Q: The target is a ferritin-like domain-containing protein from a Gammaproteobacteria bacterium.

Target sequence: MKVETLGHLVAWSGAVHRELAERLSTAAERAEDGPSKWFIEYSAKHEAKMAEEIAGLDRSVDGKARATWLYDWLDHPPQPPERITGDATGDLSFNAISRAVFEVHNQIMSTFQQLLPRADIPEAKELIEQAINLEEGHTRQMAQQMNRIHDM

Starting minibinder: SDSDDDDSEFEGLSREEKKEIFIGIIALYDYAMFLVDRAIRNDPDKDSEKIRKLKSLLDEFSDAVESAMKGGSNFKKAKNIYKEIAKVAKQ

Backbone model:
Amino acid sequence: MKVETLGHLVAWSGAVHRELAERLSTAAERAEDGPSKWFIEYSAKHEAKMAEEIAGLDRSVDGKARATWLYDWLDHPPQPPERITGDATGDLSFNAISRAVFEVHNQIMSTFQQLLPRADIPEAKELIEQAINLEEGHTRQMAQQMNRIHDM
Amino acid sequence: SDSDDDDSEFEGLSREEKKEIFIGIIALYDYAMFLVDRAIRNDPDKDSEKIRKLKSLLDEFSDAVESAMKGGSNFKKAKNIYKEIAKVAKQ
């Protein structure tokens, strides 16, 4: 995937989450039944939902923001989704998968954060902020819901 | 004790109810990782007392989750650790 515009970068972030979801879904088939499999299946579904939310953002984006050219604003070109997700599921332990997934999310968020001071039109800045908020907000919302439901 | 009461209540739950609670704890852990990472990035002293405490709490949280995955009953402890992380990260 060639990333030359902000619209391409948004699509790239969705593709990364989709690739991770597919890897986690496949890994879940290898996982021992019970909590380990539950965790990996949850992780796969969470990544798939992130990809769907990004696709929704992509559909609603302002045309000027989508067409914003990135030039050399990024220090490094975004890696292909399969490269970023690497061997995230090589070690199926909770700590290994949790850290690998977190590092992928941070790579995506860091990429958009790098662009924020470079954005020179309001529509591009707003899209970058929405992408950053999406990466952060979904996890916060789920945590808040679970905390309320399970608070005895 | 509080630990024994928590274990007894969870043992009486259906498999699906236990799964839902476990998934909730995973969601809390995911957000705790984010909170700790943000606190580290925002702290000019990357090894302050606050940061060392957050790292230690996150390690305890991870251990509680792994224990629960192996049949232990640390769900209430994990939730209390999350609350402490959220409190400390806010300071």

A: All structures and binding effects here are computed, not measured.

Q: What does the first step do, giving the binder valine in place of Ala27 and glutamine in place of Met33?

A: It is predicted to boost binding, and this design becomes the incumbent. Ala27 touched only the target's Met142, while valine also reaches Tyr42, Ala143 and Met146. Gln33 keeps methionine's contact with target Phe102 and hydrogen-bonds to Ser98. Fuller packing or the new bond could explain the gain.

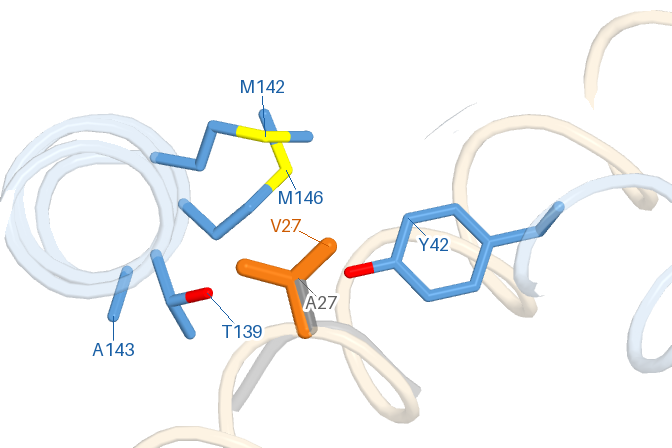
Valine in place of Ala27 near target Tyr42, Met142, Ala143 and Met146, with the old side chain gray, the new orange and target residues blue. Only one of the repeated predictions is pictured each time, with dashes for its possible hydrogen bonds; some don't hold up in repeat predictions, and the text doesn't count them.

Q: What about arginine in place of Lys19, with isoleucine in place of Tyr82?

A: Predicted binding is sharply reduced, so the incumbent stays. Arg19 still lies against the target's Trp38 and forms a salt bridge with Glu41, but approaches the similarly charged Lys45. Ile82 trades target Asn147 for Met146, and binder Val27 and Leu28 lose target Ala143. Repulsion or looser packing may outweigh the bridge.

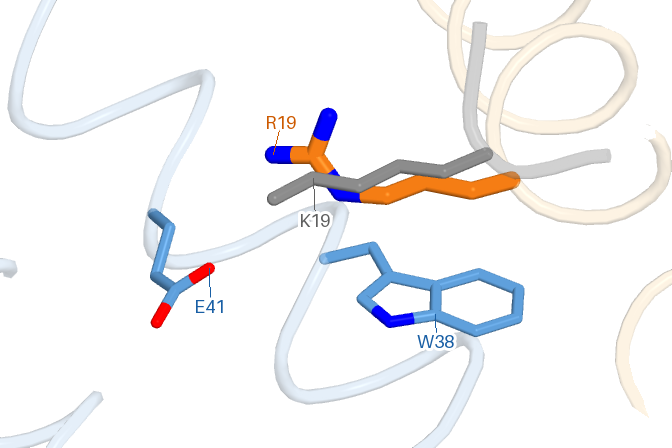
Arginine in place of Lys19, with target Trp38 and Glu41.

Q: And tryptophan in place of Lys19, with isoleucine in place of Gln33?

A: The modelled interface deteriorates severely, and neither mutation is kept. Lys19 rested against the target's Trp38, and Gln33 met Ser98 and Phe102. The mutant cannot be placed reliably on the target, so no new contacts explain the loss.

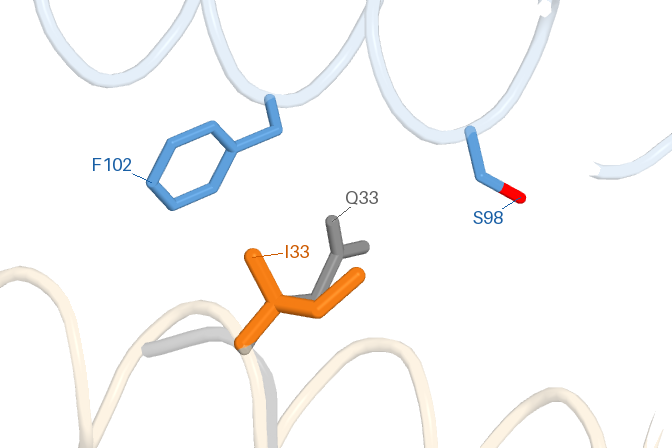
Isoleucine in place of Gln33, with target Ser98 and Phe102.

Q: How does the incumbent take asparagine in place of Gln33 and valine in place of Ser62?

A: The pair is predicted to diminish binding and is dropped. Asn33 retains the target's Phe102 but, perhaps being too short, loses the bond to Ser98. Val62 exchanges serine's hydrogen bond to target Asn95 for packing against Phe94 and Asn95. Binder Arg38 also loses its salt bridge to target Glu136.

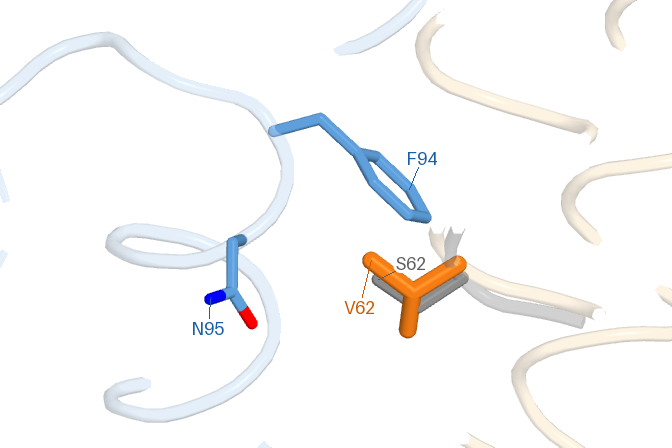
Valine in place of Ser62, with target Phe94 and Asn95.

Q: What follows from leucine in place of Arg15 and tyrosine in place of Leu28?

A: Predicted binding is reduced, leaving the incumbent standing. Leu15 keeps the target's Trp38 but cannot make arginine's salt bridge to Asp33. Tyr28 retains leucine's contacts with target Ala143, Met146 and Asn147 and adds hydrogen bonds to Asn147 and the nearby backbone. These may not compensate, since binder Tyr82 loses Asn147, and binder Arg38 leaves target Glu136 and nears the positive Arg140.

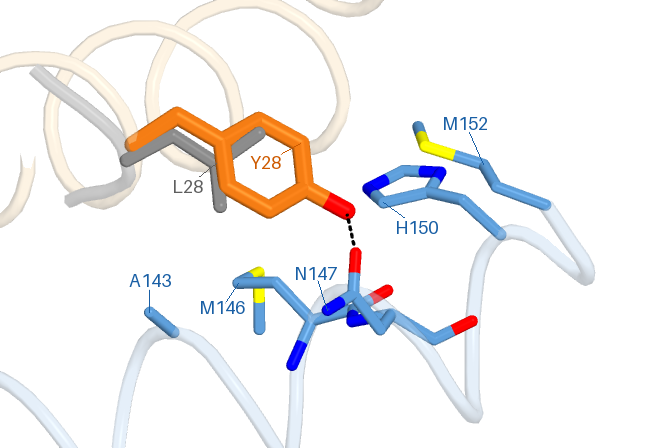
Tyrosine in place of Leu28, with target Ala143, Met146 and Asn147.

Q: Suppose the binder has alanine in place of Ile26 and serine in place of Lys90?

A: Predicted binding is essentially unchanged, and the incumbent remains. Ala26 gives up the target's Tyr42 but still meets Phe39 and Phe94, suggesting that a small nonpolar group suffices on this aromatic patch. Neither residue at binder position 90 has a lasting contact with the target.

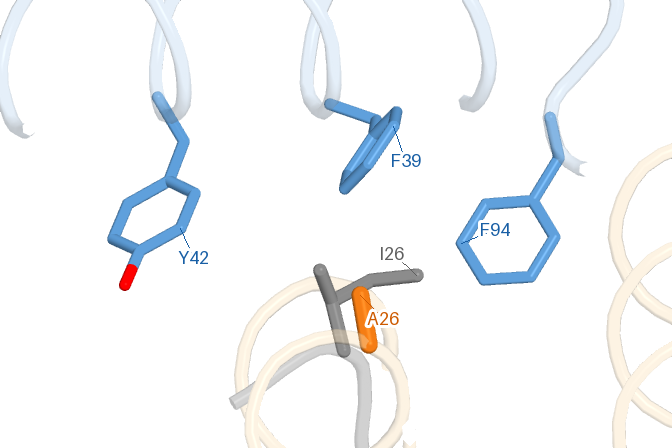
Alanine in place of Ile26, with target Phe39, Tyr42 and Phe94.

Q: What of leucine in place of Phe10 and tyrosine in place of Phe22?

A: The modelled interface holds about level, so neither is adopted. Binder position 10 makes no consistent contact either way. Tyr22 keeps the target's Pro35 and Trp38 but loses Phe39, which binder Met69 picks up, possibly offsetting the loss.

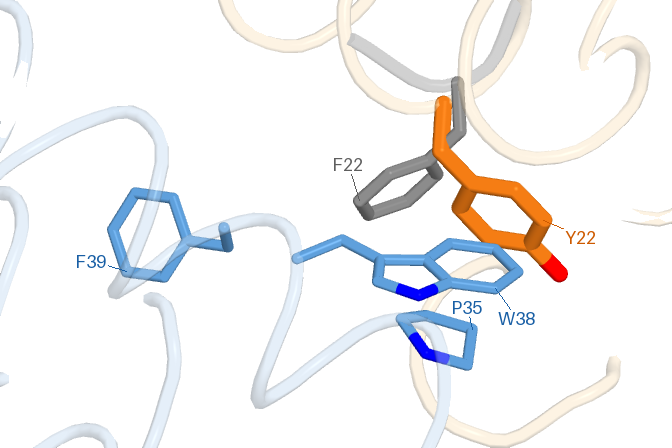
Tyrosine in place of Phe22, with target Pro35, Trp38 and Phe39.

Q: How about valine in place of Leu28 and glutamate in place of Asp37?

A: This step is predicted to diminish binding and is set aside. The shorter Val28 holds the target's Met146 but loses Ala143 and Asn147, while Glu37 touches Phe102 just as aspartate did. Binder Arg38 again loses its bridge to target Glu136. Leucine may simply fit this site better, though neither of its replacements comes alone.

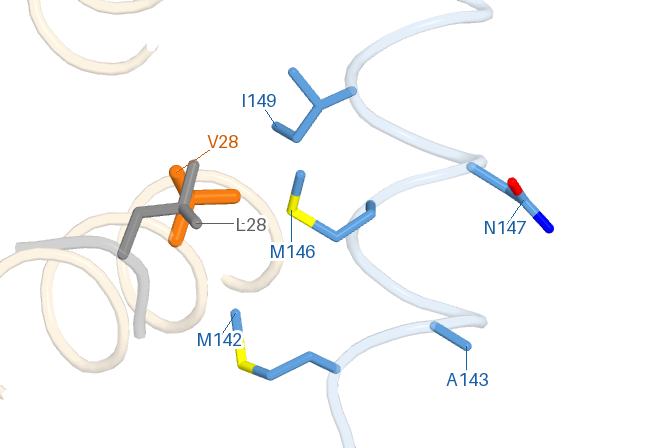
Valine in place of Leu28, with target Ala143, Met146 and Asn147.

Q: And leucine in place of Gln33, alongside tyrosine in place of Met69?

A: Predicted binding is greatly reduced, and the incumbent stays. Leu33 keeps the target's Phe102 but cannot hydrogen-bond to Ser98. Tyr69 retains methionine's contacts with target Pro35 and Phe94 and now hydrogen-bonds to Ser36. A rigid ring may suit this spot less than flexible methionine, but the contacts hardly explain so large a fall.

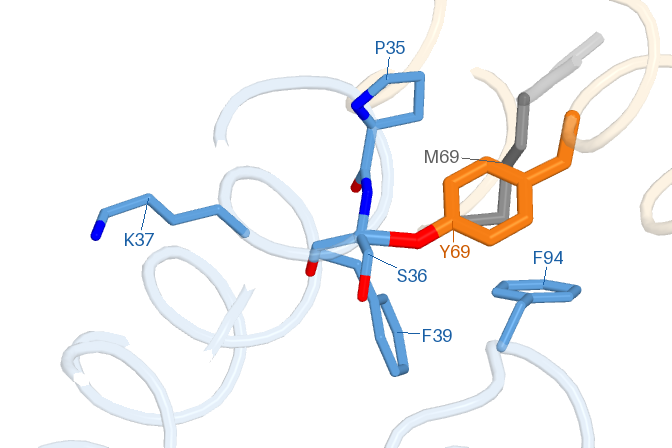
Tyrosine in place of Met69, with target Pro35, Ser36 and Phe94.

Q: What happens with tryptophan in place of Phe10 and leucine in place of Ser62?

A: The modelled interface improves, and both mutations enter the incumbent. Trp10, like phenylalanine, has no steady hold on the target. Leu62 swaps serine's hydrogen bond for packing against target Phe94 and Asn95, and binder Asp37 gains a bond to target Asn106. Covering Phe94 plausibly helps, yet valine made the same contacts in a losing step, so leucine's greater reach or the accompanying mutations may matter.

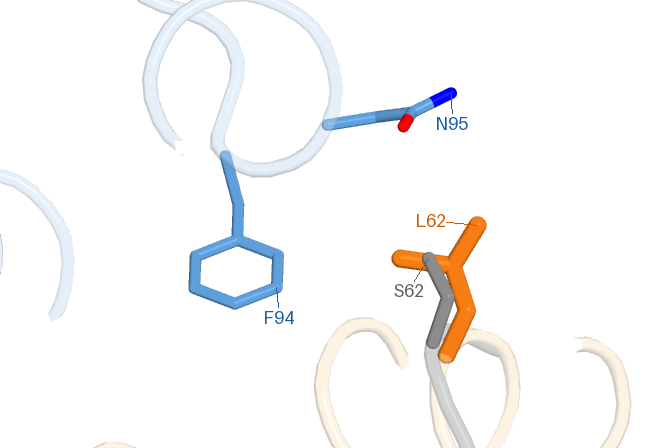
Leucine in place of Ser62, with target Phe94 and Asn95.

Q: On that design, what do leucine in place of Phe22 and arginine in place of Glu66 do?

A: They leave predicted binding about the same and are not retained. Like tyrosine, Leu22 keeps the target's Pro35 and Trp38 without Phe39, so an aromatic ring seems optional. Glu66 only grazed target Asn95, and arginine finds no regular partner.

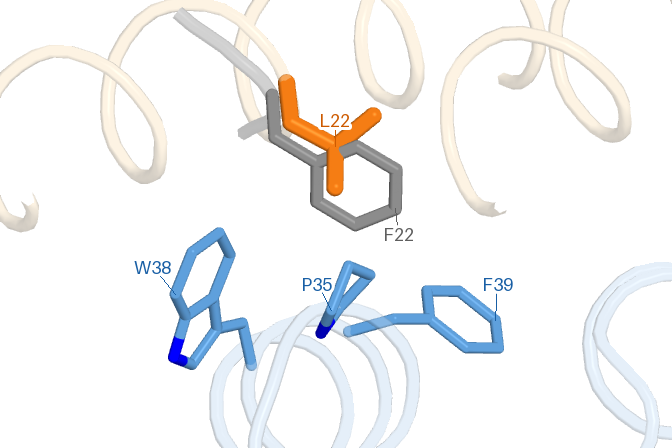
Leucine in place of Phe22, with target Pro35, Trp38 and Phe39.

Q: What about lysine in place of Tyr31, with isoleucine in place of Tyr82?

A: The modelled interface deteriorates markedly, so both tyrosines stay. Tyr31 lay across the target's Glu136, Thr139, Arg140 and Ala143, and Tyr82 against Asn147. Neither replacement keeps a stable contact. The binder shifts, and its Ile23 loses target Trp38 and Tyr42, suggesting that one or both broad rings help seat it.

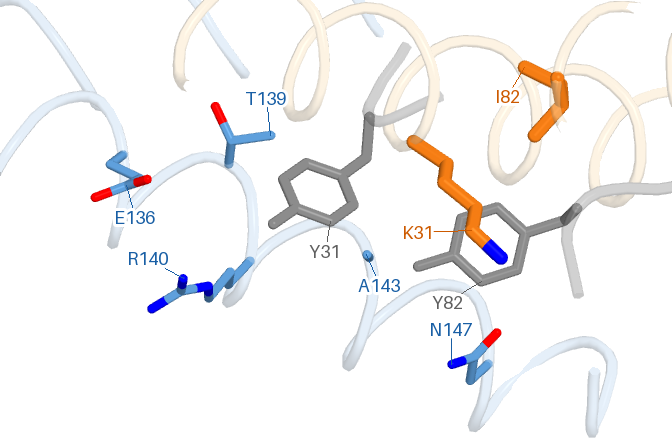
Lysine in place of Tyr31 and isoleucine in place of Tyr82, with target Glu136, Thr139, Arg140, Ala143 and Asn147.

Q: And leucine in place of Phe75, with arginine in place of Tyr82?

A: These are predicted to diminish binding drastically and are discarded. Phe75 touched the target's Met152 and Tyr82 its Asn147, but the mutant has no trustworthy bound position to inspect. Every step replacing Tyr82 has fared far worse, which implicates it, although another mutation is always present.

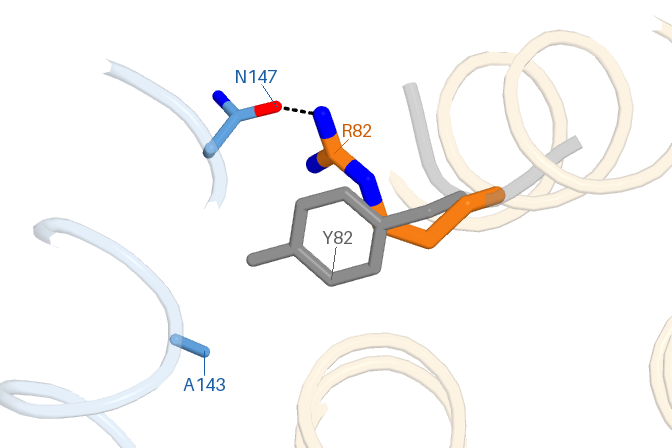
Arginine in place of Tyr82, with target Ala143 and Asn147.

Q: What comes of leucine in place of Asp30 and glutamine in place of Lys79?

A: Predicted binding is improved, giving a new incumbent. Leu30 only brushes the target's Tyr42, Ser98 and Thr139, as aspartate did, but may avoid the cost of burying a charge. Lys79 bonded to the backbone of target Asn147 and Ile149. Glutamine, both donor and acceptor, keeps the Asn147 backbone bond and adds bonds to its side chain and Asp151. Either mutation could be responsible. Binder Gln33 loses its bond to target Ser98, so that bond appears dispensable here.

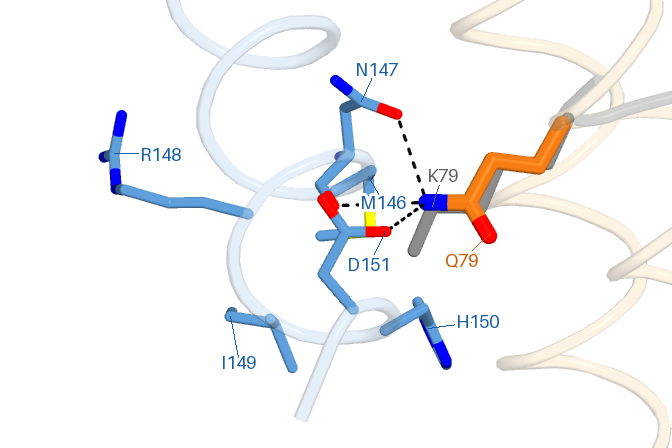
Glutamine in place of Lys79, with target Asn147, Ile149 and Asp151.

Q: How do glutamine in place of Lys18 and aspartate in place of Met69 fare?

A: The modelled interface deteriorates sharply, and the incumbent is kept. Gln18 sits more firmly against the target's Trp38 than lysine did, but Asp69 retains only Pro35, losing Ser36 and Phe94. A short, charged side chain probably suits this largely nonpolar patch poorly.

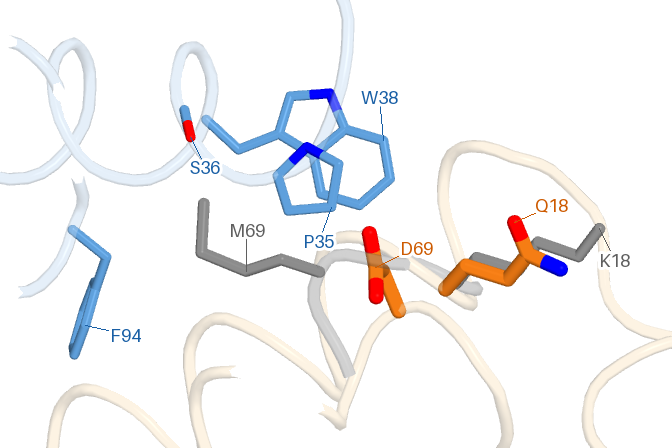
Aspartate in place of Met69 and glutamine in place of Lys18, with target Pro35, Ser36, Trp38 and Phe94.

Q: Which design is best overall?

A: The incumbent carrying Trp10, Val27, Leu30, Gln33, Leu62 and Gln79. Its predicted binding is far better than the starting design's, and its interface is modelled with confidence.

Final sequence: SDSDDDDSEWEGLSREEKKEIFIGIIVLYLYAQFLVDRAIRNDPDKDSEKIRKLKSLLDEFLDAVESAMKGGSNFKKAQNIYKEIAKVAKQ

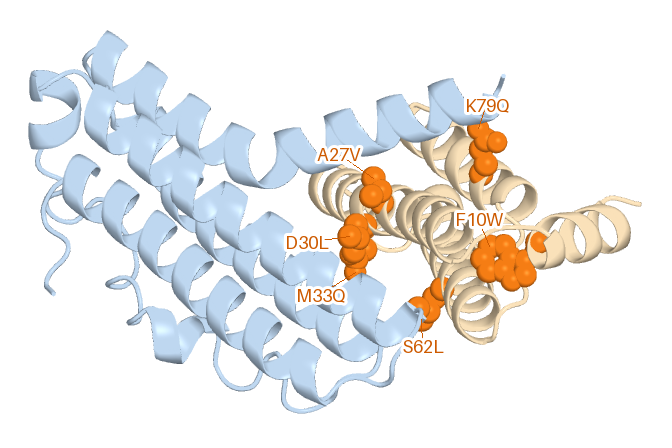
The final complex, with the target pale blue, the binder pale orange and side chains that differ from the start as orange spheres.

Q: What does this target want from a binder?

A: The predictions favor nonpolar packing with polar partners at the edges, though paired mutations leave individual credit uncertain. Binder positions 22, 23 and 26 cover the target's Pro35, Trp38, Phe39 and Tyr42, with smaller side chains tolerated at 22 and 26. Leu62, Val65 and Met69 surround target Phe94. Val27 and Leu28 supply medium-sized aliphatic groups around target Ala143, and Gln33 and Phe34 meet target Phe102.

The binder's tyrosines at 31 and 82 look worth keeping, against target Thr139 and Arg140 and against Asn147, respectively. Among polar contacts, the predictions favor binder Gln79 bonding to target Asn147 and Asp151, and binder Arg38 pairing with target Glu136.

They caution against replacing those tyrosines, shortening or enlarging Leu28, putting a charge or ring at 69, or swapping Lys19 or Gln33 for the alternatives tried. An extra hydrogen bond or salt bridge does not ensure better predicted binding, especially when existing contacts are lost.